# Tuning a nanobody against an ArpU family regulator

The target is an ArpU family phage packaging/lysis transcriptional regulator from Paenibacillus, possibly a single domain of it. The site is mostly helical, with some adjoining loops, and mixes aromatic and charged side chains.

Target sequence: MVVITEDKLEWRRVKNVFMKYKENELYLKESDLPKVTENYQLSMTFQGTEIHFTPEYKLKIQEAKRYNAAVVTCVNRLSEMERKIIIPSYMGNDYIPPWQIFEQLHIGRTQFYTLKSKAIGKLYVLFQTENLK

Starting nanobody (VHH): QVQLQESGGGLVQAGGSLRLSCAASGSIFSIERMGWYRQAPGKQRELVAHSFEFHPPKYADSVKGRFTISRDNAKNTVYLQMNSLKPEDTAVYYCNALVAPTPYSEDDYWGQGTQVTVSS

Folding the sequences together gives this model.
Amino acid sequence: MVVITEDKLEWRRVKNVFMKYKENELYLKESDLPKVTENYQLSMTFQGTEIHFTPEYKLKIQEAKRYNAAVVTCVNRLSEMERKIIIPSYMGNDYIPPWQIFEQLHIGRTQFYTLKSKAIGKLYVLFQTENLK
Amino acid sequence: QVQLQESGGGLVQAGGSLRLSCAASGSIFSIERMGWYRQAPGKQRELVAHSFEFHPPKYADSVKGRFTISRDNAKNTVYLQMNSLKPEDTAVYYCNALVAPTPYSEDDYWGQGTQVTVSS
Repeated sequence: MVVITEDKLEWRRVKNVFMKYKENELYLKESDLPKVTENYQLSMTFQGTEIHFTPEYKLKIQEAKRYNAAVVTCVNRLSEMERKIIIPSYMGNDYIPPWQIFEQLHIGRTQFYTLKSKAIGKLYVLFQTENLK
Repeated sequence: QVQLQESGGGLVQAGGSLRLSCAASGSIFSIERMGWYRQAPGKQRELVAHSFEFHPPKYADSVKGRFTISRDNAKNTVYLQMNSLKPEDTAVYYCNALVAPTPYSEDDYWGQGTQVTVSS
């Protein structure tokens, strides 16, 4: 039996945070979604909330904004190369196959997955620090 | 070792429905993408639908509105609900998946195919 259980748990928990991130985008306007800057960092700017929503729906919007801003903050703490892997993998609107990502980065397949695994490990710690689950 | 097992093919009259299933088994760390391709006699294999973990599904134009792909991540299984079937849908349908057996590799895997035949 190969023991890779710790990596699998880390990947599962990190992926769950990104799944909630994508779910939360359903409550956000397009203008609220992060934009990629020239250093491959994410920038979020929030607009006001429509006053005709119920207090419960307004709370869902605020929680979605707070959660997703925290995810963006954690992702921005990765190295530039790690962000160039993580952002297109989990945070974009369109699927980008892994080979396209590592080809555009001019790195080999092995290096790509090593860097991705390292980034996932960092995010596992960072997301726990921010109470993201 | 990763294996894909299709089921649900068969003979159906035009206008009918079928539901295809494909289960992935073996050494699976994660599955990035699952989907269906089809190949009619004398034609090239073509994409029918992809299901992604973090993105909306993608469909060929010829099946939009009639076919629905869905995924059960707990069972590593993808489904293709095919409604309003036409004779032009007759083909061998192949399951395809981008599977990571470990965190350090991903590869495409293919099923053996299941025949769908739509009679007029």

Numbering runs sequentially along each chain, without an antibody scheme. All structures and outcomes here are computed predictions about the interface, not measurements. Each mutant carries replacements in the binder and is compared with the incumbent, the best design so far.

## 1. Phe54Ile

With Phe54Ile in CDR2, predicted binding improves. The phenylalanine lies against target Lys15, Phe18, Met19 and Tyr90, whereas isoleucine keeps only Tyr90. Elsewhere, binder Glu32 gains a salt bridge to target Lys116, while binder Arg33 and His55 give up some contacts.

A compact, branched side chain may fit here more comfortably than a ring, though the contacts alone do not explain the gain. This mutant becomes the incumbent.

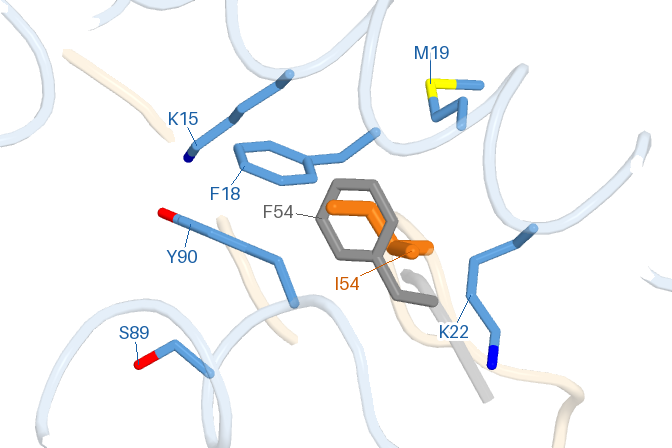
Phe54Ile beside target Lys15, Phe18, Met19 and Tyr90, with the old side chain gray, the new one orange and target residues blue. Each close-up shows one of several predicted models, with close polar atoms joined by dashes; a bond that most other predictions lack is treated as absent in the text.

## 2. Ser30Gln and Ile54Tyr

Ser30Gln with Ile54Tyr likely makes a much looser binder. In the incumbent, Ser30 of CDR1 only grazes target Lys15, and Ile54 rests on target Tyr90. The mutant cannot be placed reliably, so there are no new contacts to interpret. Both side chains grow and could crowd the interface, but neither can be singled out. The incumbent stays.

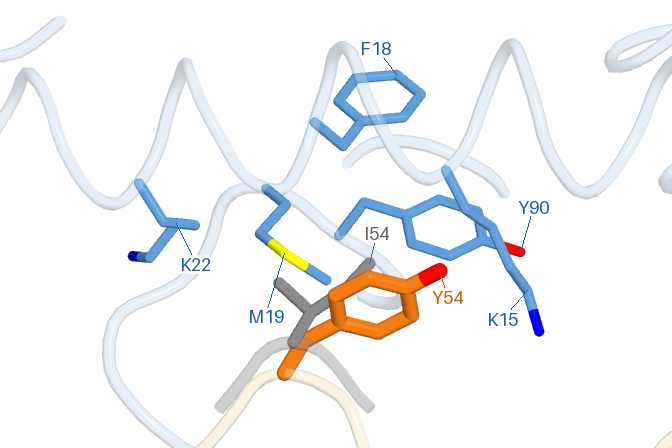
Ile54Tyr with target Lys15, Phe18, Met19, Lys22 and Tyr90.

## 3. Leu98Val and Pro103Leu

The mutant carrying Leu98Val and Pro103Leu, both in CDR3, loses predicted affinity. Binder Leu98 touches target Pro98, and the shorter valine finds no lasting partner. Leu103 meets target Trp11 just as the proline does.

Binder Tyr104 gains contact with target Tyr113, but binder Glu106 loses its packing there and its backbone hydrogen bond to target Arg109. The Glu32 salt bridge also goes. Shortening one residue or removing the other's rigid ring may unsettle the loop. Neither replacement is kept.

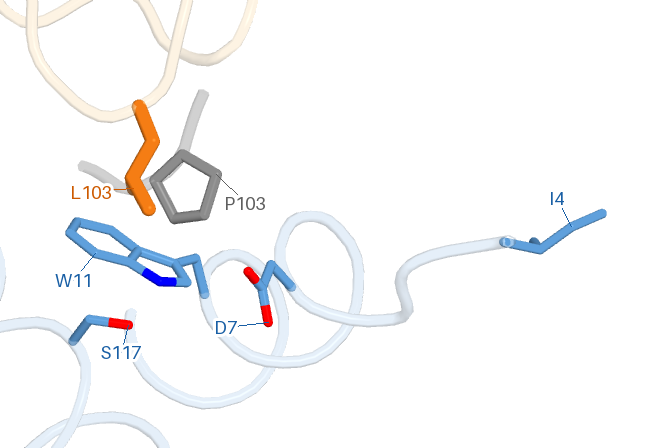
Pro103Leu with target Ile4, Asp7, Trp11 and Ser117.

## 4. Glu32Asp and Phe52Tyr

When Glu32Asp in CDR1 joins Phe52Tyr in CDR2, modelled binding improves. Both positions lie against target Tyr95 before and after. The shorter Asp32 trades the salt bridge with target Lys116 for a hydrogen bond to Tyr95, while Tyr52 preserves the aromatic contact. Binder His55 also recovers a hydrogen bond to the backbone of target Gly92.

A tyrosine offers both a ring to cover and a hydroxyl to pair with, and this combination plausibly serves Tyr95 better. The pair shares the credit and enters the incumbent.

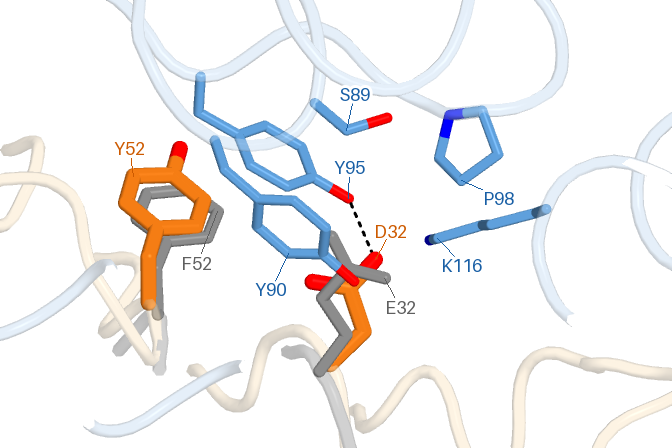
Glu32Asp and Phe52Tyr with target Tyr90, Tyr95, Pro98 and Lys116.

## 5. Phe29Gln

Phe29Gln in CDR1 is expected to give a looser binder. The phenylalanine covers target Asp7, Lys8 and Trp11. Glutamine stays against Lys8 and hydrogen-bonds to the Asp7 backbone, but leaves Trp11.

An amide is probably a poor substitute for a side chain that covers the tryptophan, and new CDR3 contacts with target Asp7 and Ser117 do not compensate. Phe29 stays.

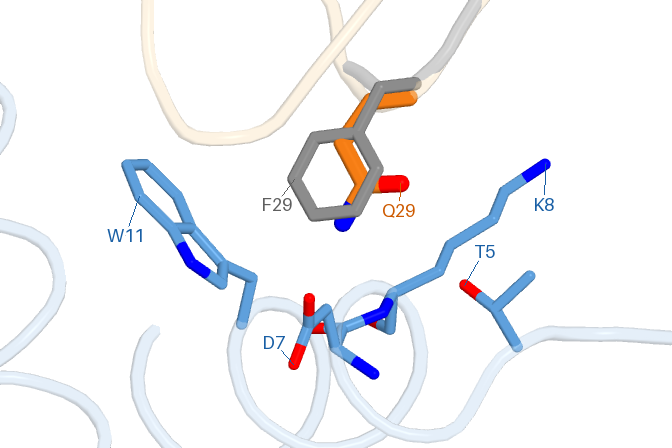
Phe29Gln with target Asp7, Lys8 and Trp11.

## 6. Glu53Tyr and His55Tyr

The mutant with Glu53Tyr and His55Tyr in CDR2 loses a great deal of predicted affinity. Tyr53 still lies along target Lys15 and adds a hydrogen bond to target Asn16, but cannot form the glutamate's salt bridge to Lys15.

Binder His55 hydrogen-bonds to the backbone at target Gly92 and Asp94. Tyr55 spreads further, onto target Lys22, Tyr90 and Asn93, but drops the Asp94 bond. The extra surface apparently cannot repay the lost polar pairings, and the incumbent stands.

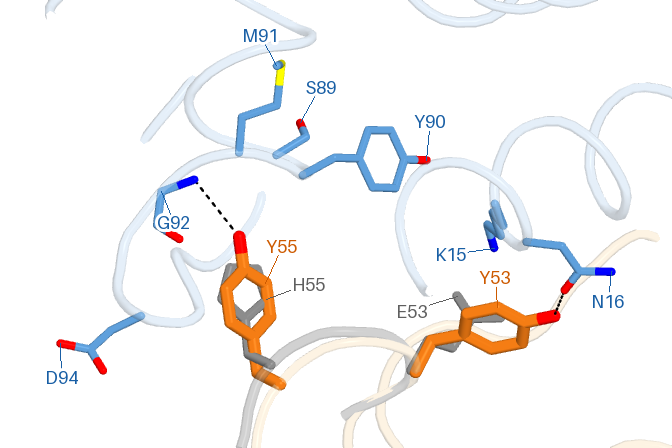
His55Tyr and Glu53Tyr with target Lys15, Asn16, Tyr90, Gly92 and Asp94.

## 7. Glu53Tyr

With Glu53Tyr alone, computed binding suffers. Again the salt bridge to target Lys15 gives way to a hydrogen bond with target Asn16, suggesting that the lysine is best met by a negative charge. The loss is smaller than in mutant 6, so His55Tyr probably adds a cost of its own there. Glu53 is retained.

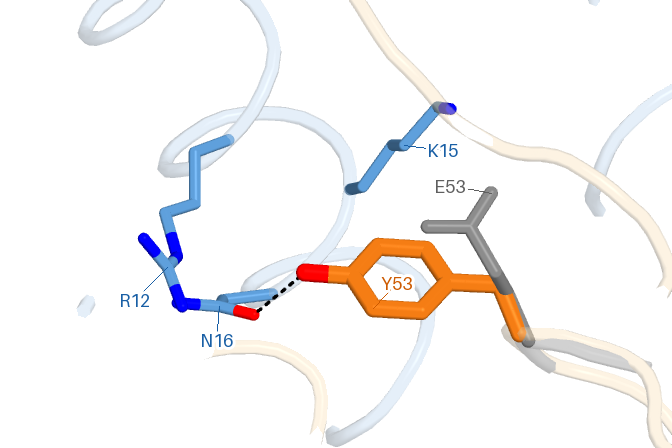
Glu53Tyr with target Arg12, Lys15 and Asn16.

## 8. Ser30Gly and Glu106Asp

Ser30Gly in CDR1 with Glu106Asp in CDR3 likely loosens binding greatly. Binder Glu106 packs against and hydrogen-bonds to target Tyr113, while its backbone bonds to target Arg109. Asp106 holds none of these contacts, and Gly30 loses the serine's faint touch on target Lys15.

The whole nanobody shifts: its Phe29 leaves target Asp7 and Trp11 for Arg12, and its Ile28 backbone releases target Lys8. Glycine's flexibility or aspartate's shorter reach could be responsible. Both replacements are discarded.

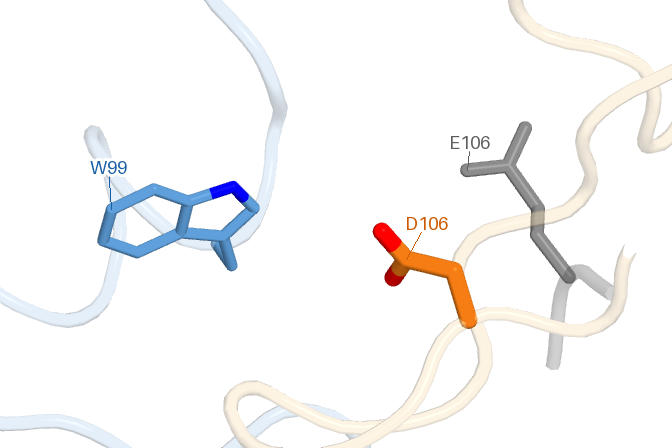
Glu106Asp near target Trp99, with the old binder laid onto the new pose.

## 9. Phe29His

The Phe29His mutant roughly keeps its predicted affinity. Histidine loses the phenylalanine's contact with target Asp7 but still covers target Lys8 and Trp11, and binder Tyr104 picks up target Ser117. Set beside glutamine, this suggests that some polarity is acceptable as long as Trp11 stays covered. The incumbent is unchanged.

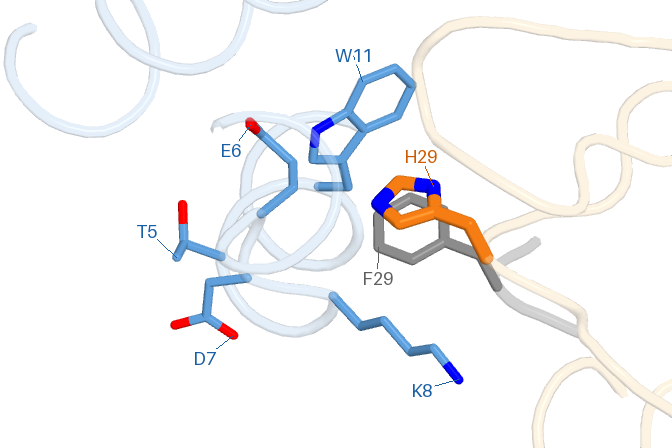
Phe29His with target Asp7, Lys8 and Trp11.

## 10. Tyr52Trp and Tyr104Trp

With Tyr52Trp in CDR2 and Tyr104Trp in CDR3, predicted binding suffers badly. In the incumbent, Tyr52 sits against target Tyr95, while Tyr104 only skims target Tyr113, Thr114 and Ser117. No trustworthy arrangement emerges for the mutant. One or both of the larger rings may not fit, but there are no contacts to confirm this. Both tyrosines remain.

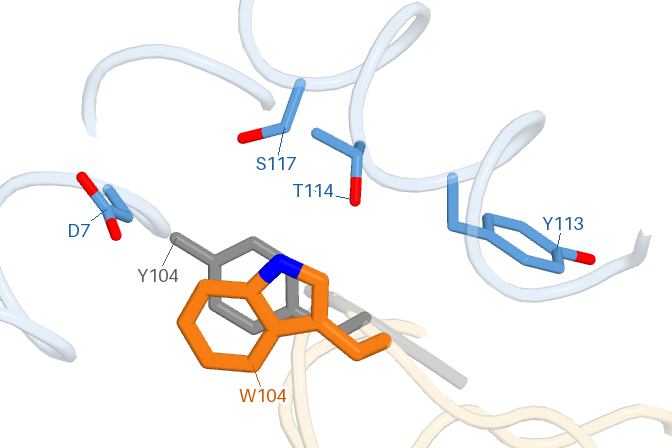
Tyr104Trp with target Asp7, Tyr113, Thr114 and Ser117.

## 11. Phe29Met and Ser30Asp

Phe29Met with Ser30Asp, both in CDR1, is expected to make a tighter binder. Flexible, nonpolar methionine covers the same target Asp7, Lys8 and Trp11 as phenylalanine. Where serine hardly reaches target Lys15, Asp30 forms a salt bridge with it and packs against both Lys15 and Trp11.

The backbone of binder Ile31 also bonds to Lys15, and binder Pro103 reaches Asp7. In exchange, binder Ile28 loses its backbone bond to Lys8, and binder Glu53 no longer packs along Lys15, though its salt bridge survives. Fuller pairing of that lysine is a plausible explanation, but neither replacement is tested alone. Both join the incumbent.

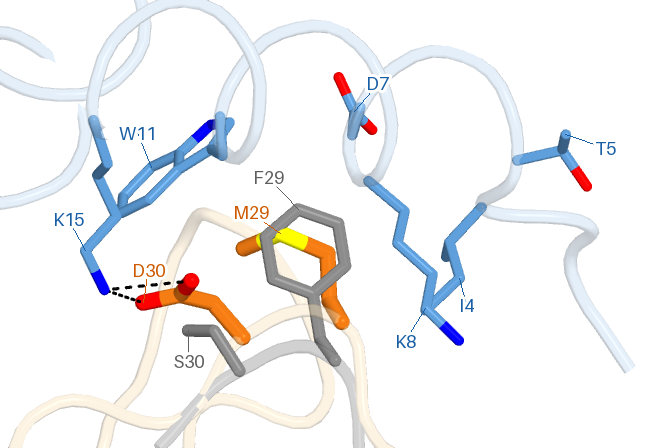
Phe29Met and Ser30Asp with target Asp7, Lys8, Trp11 and Lys15.

## 12. Ile54Phe and Glu106Asn

The mutant combining Ile54Phe and Glu106Asn loses much of its modelled affinity. Ile54 now touches target Lys22 and Tyr90, and phenylalanine adds target Lys15, Phe18 and Met19. Asn106 preserves the glutamate's contacts with target Arg109 and Tyr113, and binder Ile28 regains its backbone bond.

These contacts do not explain the drop. Mutant 1 casts suspicion on the ring at position 54, although the lost charge at 106 may contribute. The incumbent holds.

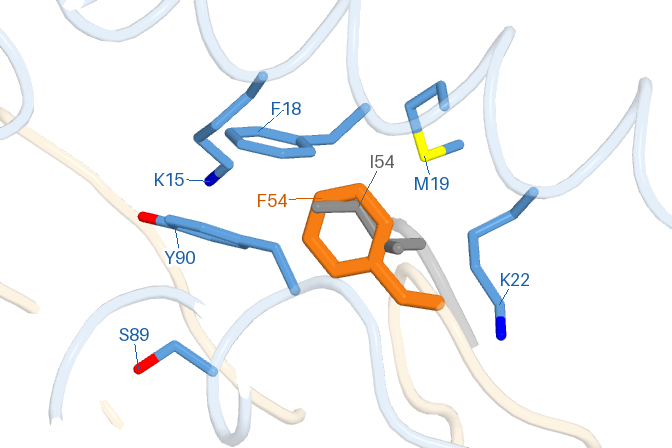
Ile54Phe with target Lys15, Phe18, Met19, Lys22 and Tyr90.

## 13. Pro103Lys

With Pro103Lys in CDR3, predicted binding is essentially unaffected. The proline touches target Asp7; lysine adds a salt bridge to it and reaches target Trp11 and Ser117. Binder Ile28 recovers its backbone bond, while binder Tyr104 leaves target Thr114. The cost of ordering and desolvating a long, charged side chain may cancel the gains. Pro103 stays.

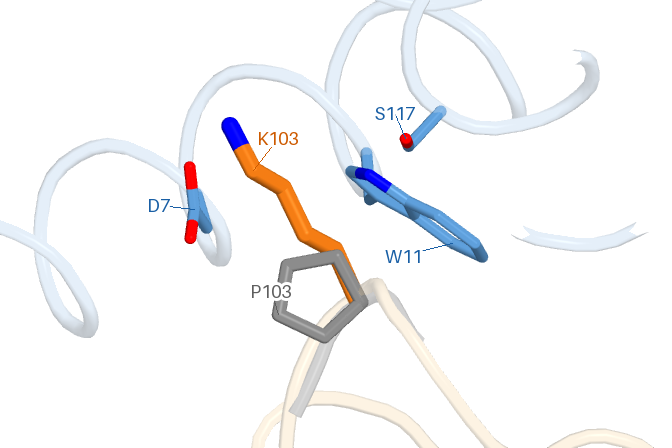
Pro103Lys with target Asp7, Trp11 and Ser117.

## 14. Tyr104Trp

Tyr104Trp alone likely makes the binder neither tighter nor looser. The tyrosine rests on target Thr114, while tryptophan just brushes target Tyr113, Thr114 and Ser117, so this position seems peripheral. That points toward Tyr52Trp as the problem in mutant 10, though the incumbent has changed since. Tyr104 is kept.

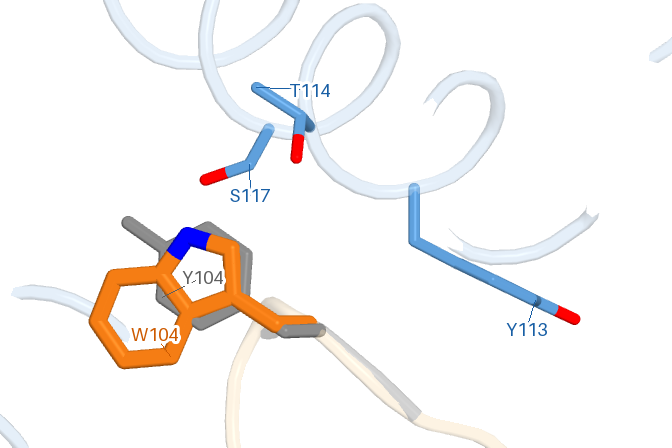
Tyr104Trp with target Tyr113, Thr114 and Ser117.

## 15. Pro101Thr and Glu106Ala

The mutant with Pro101Thr and Glu106Ala in CDR3 keeps about the same computed affinity. Position 101 scarcely meets target Ile4 in either form. Ala106 loses the hydrogen bond to target Tyr113 but keeps the packing there and the backbone bond to target Arg109. Binder Pro103 gains a backbone bond to target Ser117.

The carboxylate at 106 thus looks dispensable, at least in this pairing, which argues against lost charge or reach alone explaining mutants 8 and 12. Neither replacement is adopted.

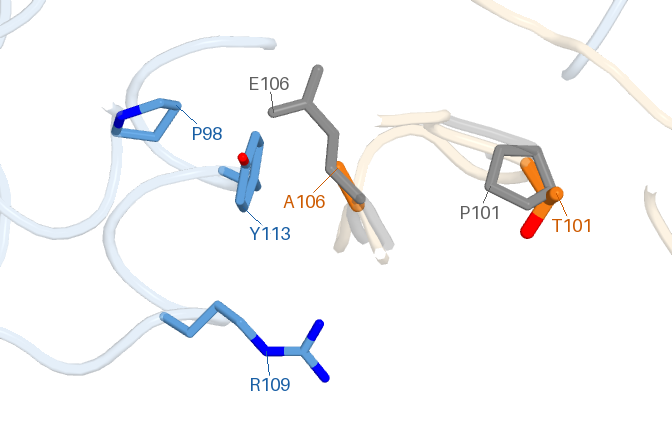
Glu106Ala and Pro101Thr, with target Pro98, Arg109 and Tyr113 drawn.

## 16. Leu98Trp

With Leu98Trp in CDR3, predicted binding suffers. Leucine packs against target Pro98, whereas the bulkier tryptophan makes only glancing contact with target Pro98, Arg109 and Tyr113. Valine also loses this packing in mutant 3, so leucine's size and shape appear well matched to the spot. Leu98 remains.

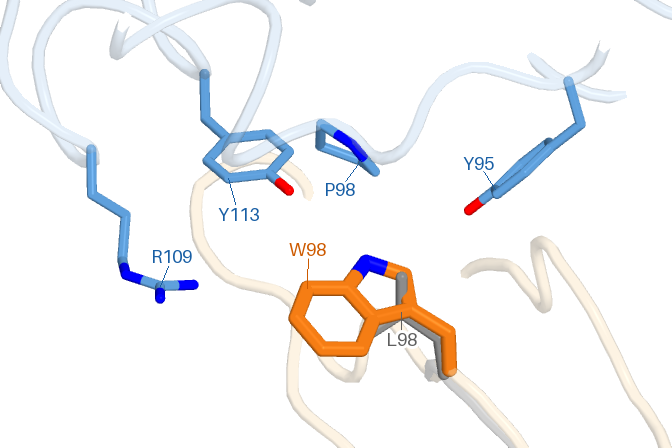
Leu98Trp with target Tyr95, Pro98, Arg109 and Tyr113.

## What this target wants from a binder

The best design is mutant 11, which carries Phe29Met, Ser30Asp, Glu32Asp, Phe52Tyr and Phe54Ile. It is predicted to bind far better than the starting nanobody, with a confidently modelled interface.

Final sequence: QVQLQESGGGLVQAGGSLRLSCAASGSIMDIDRMGWYRQAPGKQRELVAHSYEIHPPKYADSVKGRFTISRDNAKNTVYLQMNSLKPEDTAVYYCNALVAPTPYSEDDYWGQGTQVTVSS

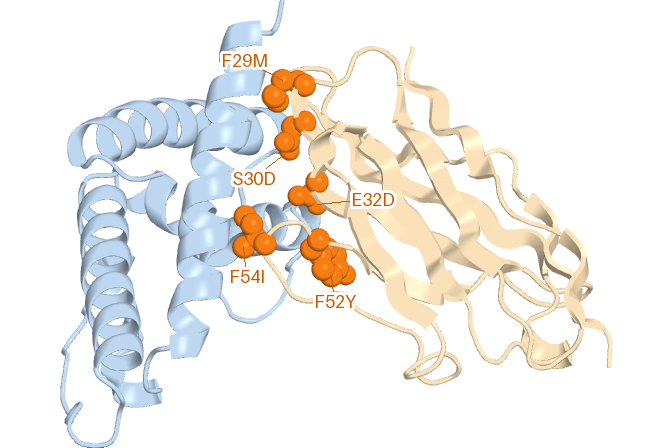
The final complex, with the target pale blue, the binder pale orange and side chains that differ from the start as orange spheres.

Around target Trp11 and Lys15, the predictions favor nonpolar cover and negative charge. Binder position 29 should cover the tryptophan, as methionine, phenylalanine and histidine do, while binder Asp30 and Glu53 pair with the lysine.

Around target Tyr95, they favor packing combined with hydrogen bonds, supplied by binder Asp32, Arg33 and Tyr52, with His55 bonding to the adjacent target backbone. Medium-sized aliphatic side chains suit binder position 54, against target Lys22 and Tyr90, and position 98, against target Pro98.

At target Arg109 and Tyr113, the favored design uses the backbone and packing of binder residue 106, plus a salt bridge from binder Asp107 to the arginine. Binder positions 101, 103 and 104 show some tolerance but no gain.

The predictions argue against uncovering target Trp11, removing the charge at binder position 53, or placing aromatic rings at binder positions 54 and 98. Tryptophan at 52 and tyrosine at 55 are also suspect, though tested only in pairs. Here, fit and well-placed polar partners appear to matter more than touching additional target residues.